A binder for this site on a Bacillus DUF3219 family protein faces a mixed chemical problem. Acidic and basic side chains lie among aliphatic ones, across strands, loops and short helices, so an antibody Fv has to cover nonpolar surface while accommodating the charges beside it. All structures and binding effects here are predicted by computation, and none is measured.

Target sequence: MELLELNGVRLKMYDCKESAGKNGRVISFILKVTSETYHDIAVLLYEKTFEIKVPKRGLDFRGKITNYYTSVTNLYNKDETGDFFVEMTEI

Starting Fv: VH: QVQLQQSGAELMKPGASVKISCKATGYTLADSDLAWVKQRPGHGLEWIGEIFISDGETNYNEKFKGKATFTADTSSNTAYMQLSSLTSEDSAVYYCARLDDLLLLMEYWGQGTTLTVSS VL: DIQMTQTTSSLSASLGDRVTISCRASQDIGRNLNWYQQKPDGTVKLLIYYANRLYSGVPSRFSGSGSGTDYSLTISNLEQEDIATYFCQQDKGFRATFGGGTKLEIK

Computed backbone of the complex, before any changes:
């Protein structure tokens, strides 16, 4: 796992992958949410642009979401986690 | 029950070093991360830094770099903070706190360890 | 560093009252603001995160508000167990800072 900052919000992310797109950097990662934190992440990801920082990788750039979705259809049990897959591209 | 049990009060001389322990019960320490906080009367709370137990990475407040060192022993389910070159400014109550897995909130705190440094 | 200011260091209120504790940041921190309760015995608990989100298990008489630089913690229907010191804390980015605390007493 690694630390991510999106618009000042610190998050633990998993499976961070970097690539180069035509117009800049692309990163993808997983955020692990519960039924209690799902709404917080959905609200955060509704922003149009992001100040993206990954200190361990020396990343500090502005970007936008180019793909995101969940891999779990429900979180009825309070100890269950779901995955938000997120892809962000430099602007 | 998630609990963090800290070591007992310490009375130390200036120039010495001390190691404060934070033992996790009710969960596996290696599955979480910890922050350390200092509280002096009249100075409120100061965030010292954090340790990410799974990979051993640390993030120190610049003010405490060279003063505090975080370690963890997963076999004993115990985290440690060492304070070096003690002065009277180090006299305080020190807390460990378990970080939330996503937002890194200090959600569960130990009971505190009082350190007194006197000449 | 981002400085957090709680200008009221102590206040007194009666059981059943509604009290509001203020916190101000030295720069825009958005909603990256948390509230903690420290009981007289030293026990610390998280109450509110992300400015207004109630942490699991915290009584609904606690609420948070604000964004940008000005924040408030409100306690409605004050109870005896609410005697404590309340701290705000910013967590924008990688270096947290705390307000000086507001001690709440019941008269």
């Amino acid at each position: 796992m690694e630390l991510l900052e999106l618009n000042g919000v610190r998050l633990k992310m998993y499976d961070c992958k970097e690539s180069a797109g035509k117009n800049g950097r692309v990163i993808s990662f997983i955020l692990k949410v519960t039924s209690e934190t799902y709404h917080d992440i959905a609200v955060l990801l509704y922003e149009k642009t992001f100040e993206i920082k990954v200190p361990k990788r020396g990343l500090d750039f502005r970007g936008k979401i180019t793909n995101y979705y969940t891999s779990v259809t429900n979180l009825y049990n309070k100890d269950e986690t779901g995955d938000f897959f997120v892809e962000m591209t430099e602007i | 029950q998630v609990q963090l049990q800290q070591s007992g009060a310490e009375l130390m001389k200036p120039g010495a070093s001390v190691k404060i322990s934070c033992k996790a019960t009710g969960y596996t320490l290696a599955d979480s991360d910890l922050a350390w906080v200092k509280q002096r009367p009249g100075h409120g709370l100061e965030w010292i830094g954090e340790i990410f137990i799974s990979d051993g990475e640390t993030n120190y407040n610049e003010k405490f770099k060279g003063k505090a060192t975080f370690t963890a022993d997963t076999s004993s389910n115990t985290a440690y903070m060492q304070l070096s070159s003690l002065t009277s400014e180090d006299s305080a109550v020190y807390y460990c706190a378990r970080l939330d897995d996503l937002l890194l909130l200090m959600e569960y705190w130990g009971q505190g360890t009082t350190l007194t440094v006197s000449s | 560093d981002i400085q957090m200011t709680q200008t009221t260091s102590s206040l007194s209120a009666s059981l059943g009252d509604r009290v509001t504790i203020s916190c101000r940041a030295s720069q825009d921190i958005g909603r990256n603001l948390n509230w903690y309760q420290q009981k007289p015995d030293g026990t610390v608990k998280l109450l509110i995160y992300y400015a207004n989100r109630l942490y699991s298990g915290v009584p609904s008489r606690f609420s948070g508000s604000g964004s940008g630089t000005d924040y408030s913690l409100t306690i409605s229907n004050l109870e005896q167990e609410d005697i404590a010191t309340y701290f705000c804390q910013q967590d924008k980015g990688f270096r947290a800072t705390f307000g000086g605390g507001t001690k709440l007493e019941i008269k």

Numbering is sequential along each chain. Antibody residues carry the label VH or VL, and unlabelled residues belong to the target. Each round is compared with the template, the best design so far.

In round 1, changing VH leucine 103 to tryptophan in CDR-H3 is predicted to impair binding. The leucine only grazes the target, whereas the indole presses against Val9, Asp40 and Ile41. More contact brings no gain, perhaps because a bulky ring crowds the helix and shields Asp40 from water.

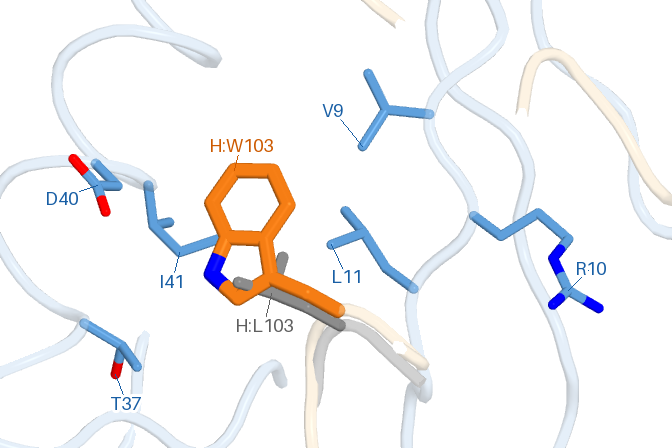
VH leucine 103 to tryptophan near Val9, Asp40 and Ile41, with the old side chain gray, the new one orange and target residues blue. Only one of the repeated predictions is pictured each time, with dashes for its possible hydrogen bonds; the text counts only contacts that most of the models share.

Round 2 swaps VL asparagine 32 to arginine in CDR-L1 and is predicted to be strongly deleterious. The asparagine sits lightly against Asn7, Gly8 and Val9. Arginine leans on Gly8 and Val9 without finding an acidic partner, and the VH Asp55 salt bridge to Lys56 disappears. A long cation probably fits poorly against this uncharged stretch.

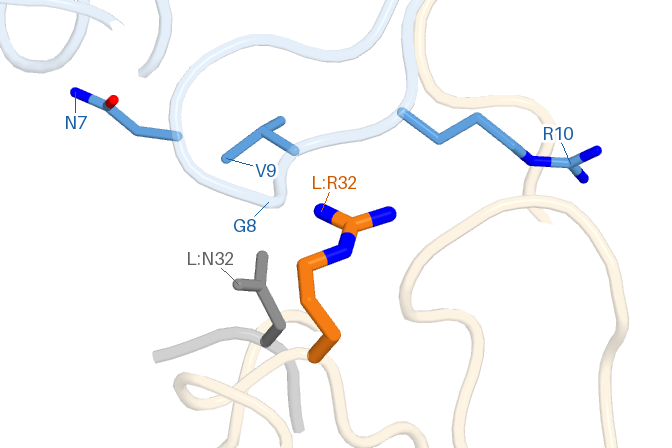
VL asparagine 32 to arginine beside Asn7, Gly8, Val9 and Arg10.

Round 3 combines VH aspartate 33 to threonine with VH leucine 104 to isoleucine, and ranks far lower. In the template, VH Asp33 of CDR-H1 pairs with Lys12, while VH Leu104 rests on Leu3, Arg10 and Lys12. The variant cannot be placed reliably on the target. Lost charge pairing and altered branching are both plausible causes.

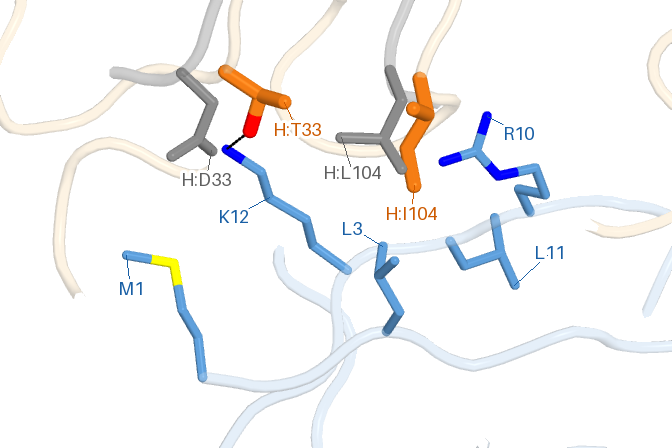
VH aspartate 33 to threonine and leucine 104 to isoleucine, with Leu3, Arg10 and Lys12.

In round 4, VH serine 54 to glutamate and VL glycine 93 to asparagine are together predicted to improve binding. In CDR-H2, the serine brushes Met1 and the glutamate makes no lasting contact. In CDR-L3, the asparagine trades glycine's backbone hydrogen bonds with Gly8 and Arg10 for a backbone bond to Glu5 and a hydrogen bond to Lys53.

Elsewhere, VL Asn32 bonds to the Gly8 backbone, VL Asp91 settles against Arg10, and VH Glu57 meets Lys56 as the VH Asp55 salt bridge is lost. This round cannot divide the credit, and both swaps enter the template.

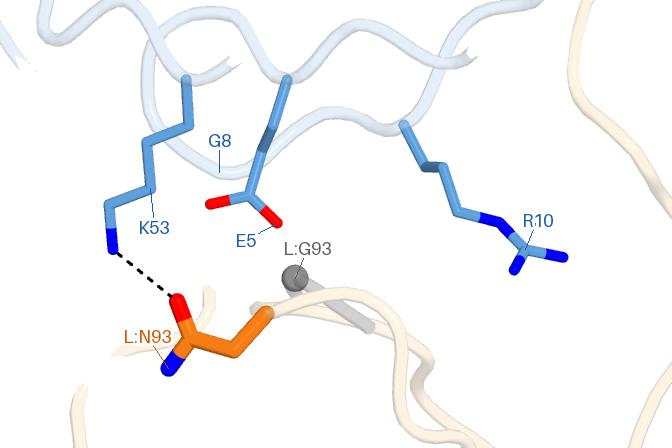
VL glycine 93 to asparagine among Glu5, Gly8, Arg10 and Lys53.

Round 5, VH phenylalanine 52 to serine with VH aspartate 55 to glycine, is predicted to be damaging. The phenyl ring covers Met1 and Leu3, while serine scarcely reaches Met1, and glycine gives up the aspartate's faint contact there. VH Asp101 gains a salt bridge to Lys12, but VL Asn93 loses Lys53. Uncovering the nonpolar patch is a likely cost, though neither swap is isolated.

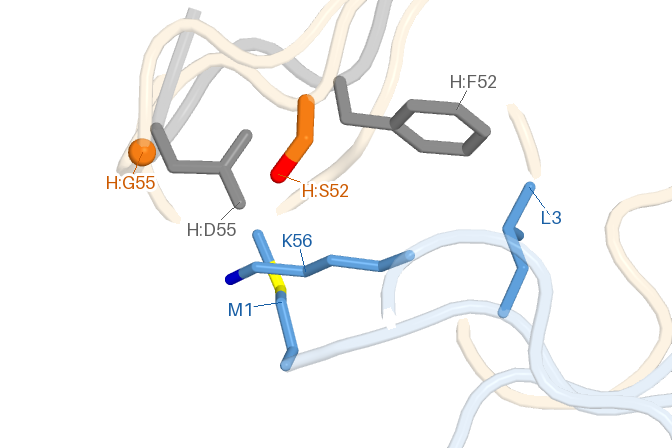
VH phenylalanine 52 to serine and aspartate 55 to glycine, with Met1, Leu3 and Lys56.

Round 6 returns VL asparagine 93 to glycine and ranks lower. Glycine keeps the backbone bond to Glu5 and regains the one with Gly8, but the Lys53 bond goes, as do the round 4 gains at VL Asn32, VL Asp91 and VH Glu57. Since VH Glu54 remains, this comparison shows that the asparagine itself contributes, possibly by steadying its loop as well as bonding.

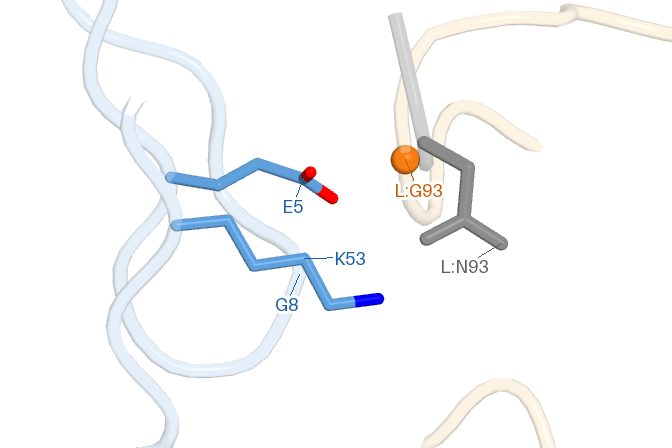
VL asparagine 93 to glycine beside Glu5, Gly8 and Lys53.

In round 7, VH aspartate 101 to glutamine with VH leucine 102 to aspartate is predicted to be neutral. Position 101 stays peripheral. The leucine lies against Leu11, Leu31, Thr37 and Ile41 and bonds backbone to backbone with Lys12. Its replacement instead contacts Val33 and hydrogen bonds to Thr34 and Thr37, while VH Leu103 moves against Asp40 and Ile41 and VH Glu54 bonds to Tyr14. These gains may offset the lost packing, and the template is unchanged.

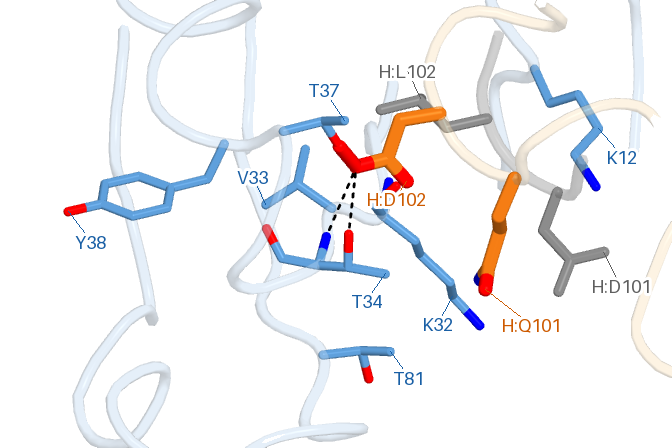
VH aspartate 101 to glutamine and leucine 102 to aspartate, near Lys12, Val33, Thr34 and Thr37.

Round 8 changes VL phenylalanine 94 to tyrosine in CDR-L3, which is predicted to impair binding severely. Phenylalanine nestles among Leu3, Leu4, Glu5, Arg10, Lys53 and Pro55. Tyrosine loses Leu4 and Lys53, and the VL Asp91 salt bridge to Arg10 breaks. The hydroxyl gains no hydrogen bond to the target, suggesting a snug site that cannot repay its burial.

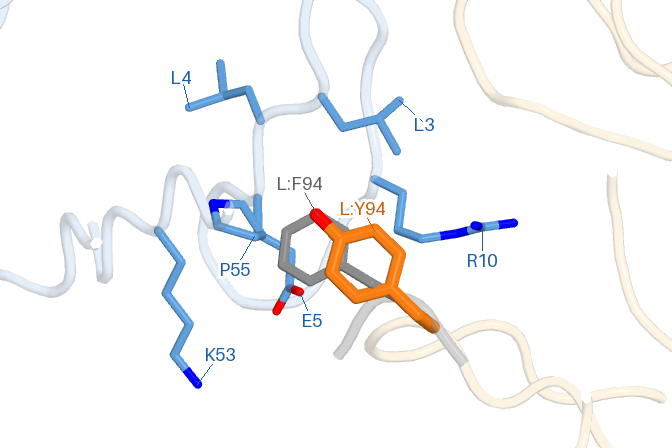
VL phenylalanine 94 to tyrosine among Leu3, Leu4, Glu5, Arg10, Lys53 and Pro55.

For round 9, VH aspartate 101 to asparagine is predicted to be beneficial. Both side chains merely skim Lys12, while VL Asn32 gains contact with Gly8 and VH Glu57 loses it with Lys56. The contacts do not explain the gain, although an amide may cost less to desolvate than a weakly paired carboxylate. The swap is carried forward.

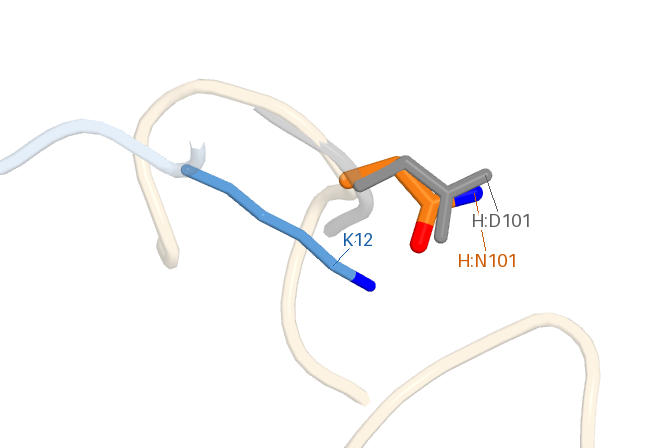
VH aspartate 101 to asparagine beside Lys12.

Round 10 takes VH aspartate 33 to asparagine, and the design ranks much lower. The Lys12 salt bridge vanishes, the asparagine finds no stable partner, and the Fv docks differently. Because the two side chains are so similar in shape, the charge appears to anchor the pose, consistent with round 3.

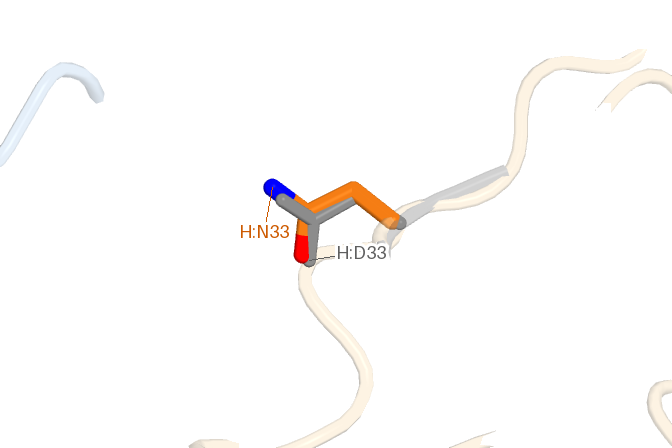
VH aspartate 33 to asparagine, with the old binder laid onto the new pose and no target residue near enough to draw.

In round 11, VH leucine 104 to methionine is predicted to be deleterious. Leucine lies along Arg10 and Lys12 and makes a backbone hydrogen bond to Arg10. Methionine keeps that packing and reaches Leu3, but lacks the bond. Its more flexible chain may hold CDR-H3 less precisely against the strand.

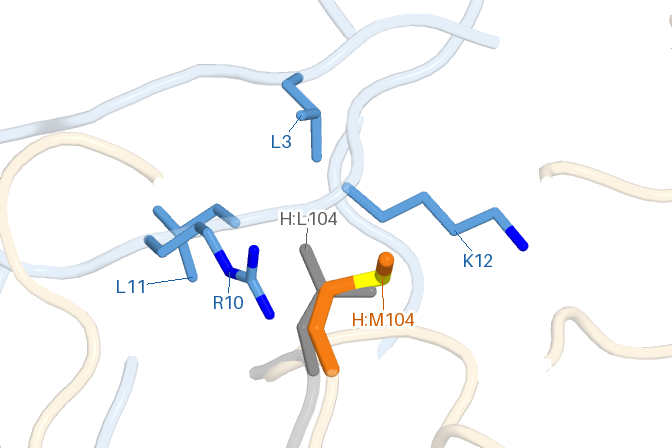
VH leucine 104 to methionine with Leu3, Arg10, Leu11 and Lys12.

Round 12, VL aspartate 91 to tyrosine in CDR-L3, ranks lower. Both residues lie against Arg10, but a salt bridge becomes a hydrogen bond, and VL Lys92 loses contact with Gly8. A compact acid seems to suit the guanidinium better than a large neutral ring does.

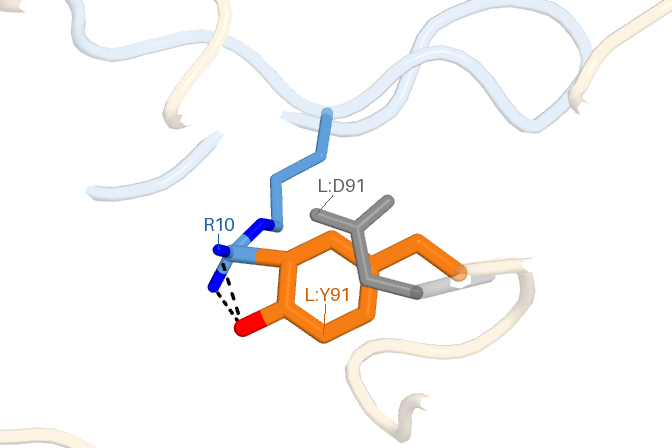
VL aspartate 91 to tyrosine beside Arg10.

In round 13, VL glycine 30 to arginine in CDR-L1 is predicted to be advantageous. Glycine has no persistent contact, whereas arginine runs along Asn7 and forms a salt bridge with Glu51. VL Asn32 gains Val9, although VL Asp91 loses its salt bridge to Arg10. Unlike the arginine of round 2, this one reaches a counter-charge, which probably explains the difference. It joins the template.

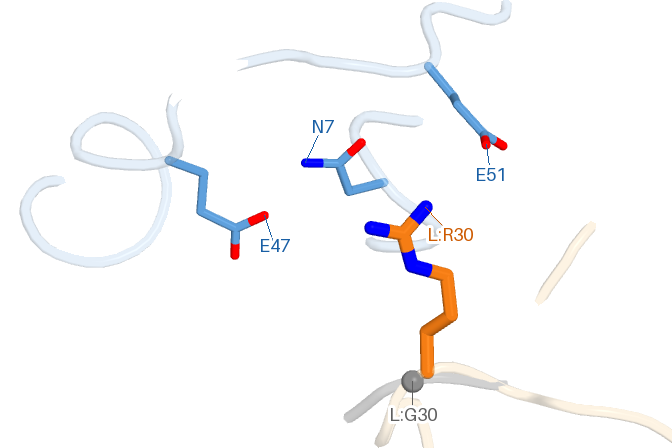
VL glycine 30 to arginine near Asn7, Glu47 and Glu51.

Round 14 swaps VH leucine 104 to arginine and is predicted to be highly damaging. The leucine rests on Arg10, but the arginine ends up against Tyr38, while VL Asn32 loses Val9 and VL Phe94 loses Lys53. Repulsion from Arg10 and Lys12 may drive the rearrangement.

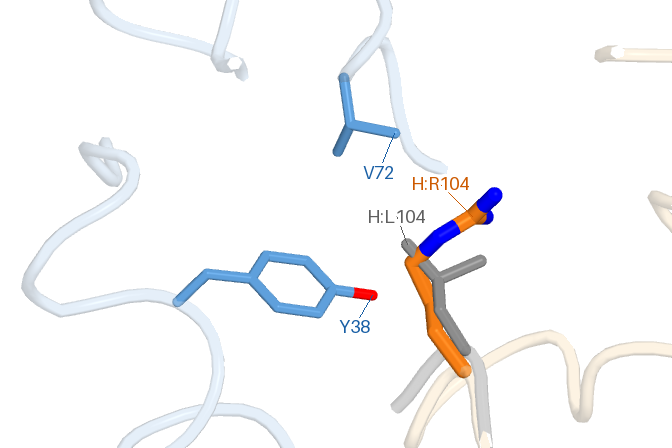
VH leucine 104 to arginine, with the old binder laid onto the new pose and Tyr38 and Val72 drawn.

In round 15, the framework swap VL tyrosine 49 to histidine is predicted to be tolerated, with no real change in rank. Tyrosine contacts and hydrogen bonds to Asp40, which histidine hardly reaches. That bond appears dispensable, perhaps because VL Arg53 also engages Asp40. The template keeps tyrosine.

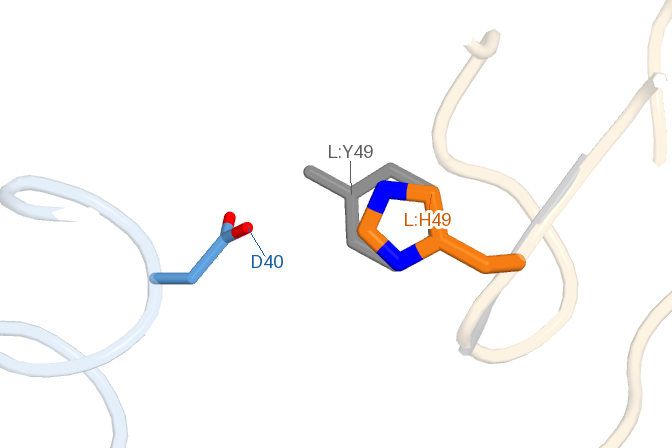
VL tyrosine 49 to histidine beside Asp40.

Round 16 pairs VH glutamate 50 to aspartate with VL aspartate 91 to asparagine, and ranks far lower. The shorter CDR-H2 acid still bridges to Arg10, and the asparagine lies closer against Arg10 than its predecessor. VL Ser56 gains a backbone bond to Glu36, but VH Leu102 loses Val33, VL Asn32 loses packing with Gly8, and VL Asn93 loses Glu5. Shorter reach or reduced charge may shift the whole interface, and the two cannot be separated here.

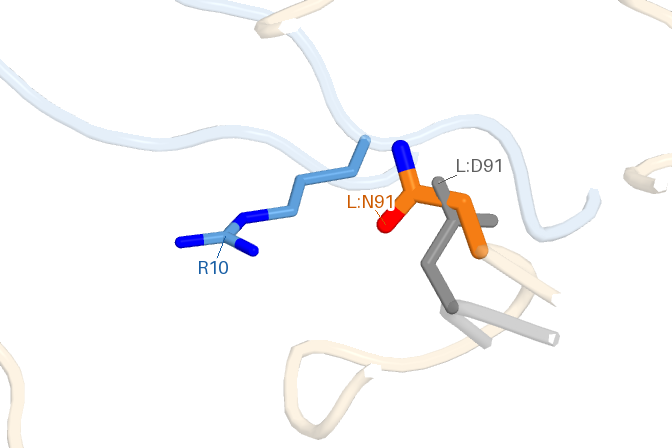
VL aspartate 91 to asparagine beside Arg10.

In round 17, VH phenylalanine 52 to proline is predicted to be severely deleterious. Contact with Met1 and Leu3 is lost, along with a salt bridge between VH Glu57 and Lys56. As with serine, the nonpolar patch loses its cover, and proline may also distort CDR-H2.

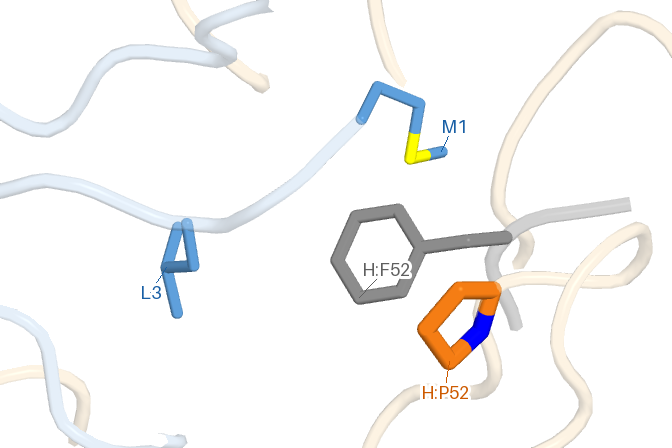
VH phenylalanine 52 to proline near Met1 and Leu3.

The best design is the template from round 13, carrying VH Glu54, VH Asn101, VL Arg30 and VL Asn93. It ranks far higher than the starting Fv, and its interface is predicted with confidence.

Final Fv: VH: QVQLQQSGAELMKPGASVKISCKATGYTLADSDLAWVKQRPGHGLEWIGEIFIEDGETNYNEKFKGKATFTADTSSNTAYMQLSSLTSEDSAVYYCARLDNLLLLMEYWGQGTTLTVSS VL: DIQMTQTTSSLSASLGDRVTISCRASQDIRRNLNWYQQKPDGTVKLLIYYANRLYSGVPSRFSGSGSGTDYSLTISNLEQEDIATYFCQQDKNFRATFGGGTKLEIK

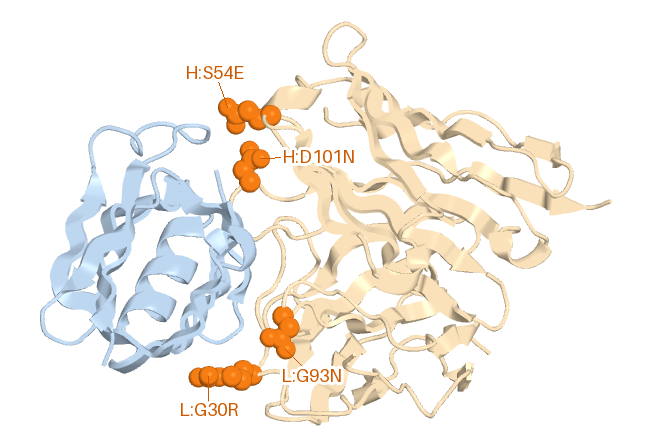
The final complex, with the target pale blue, the binder pale orange and side chains that differ from the start as orange spheres.

The predictions favor a binder that meets the target's basic strand with acids: aspartate at VH 33 for Lys12, and glutamate at VH 50 and aspartate at VL 91 around Arg10. They favor phenylalanine at VH 52 and VL 94 over the surface around Leu3, and leucine at VH 104 against Arg10. Leucine at VH 102 fills the patch by Leu11, Leu31 and Ile41, though a polar alternative is tolerated alongside a second swap. Asparagine suits VL 32 by Gly8, VL 93 by Glu5 and Lys53, and VH 101, while arginine at VL 30 reaches Glu51.

They disfavor extra bulk at VH 103 or VL 91, a hydroxyl on the VL 94 ring, loss of the VH 33 charge or the VH 52 ring, and arginine at VL 32 or VH 104, where it finds no acidic partner on the target.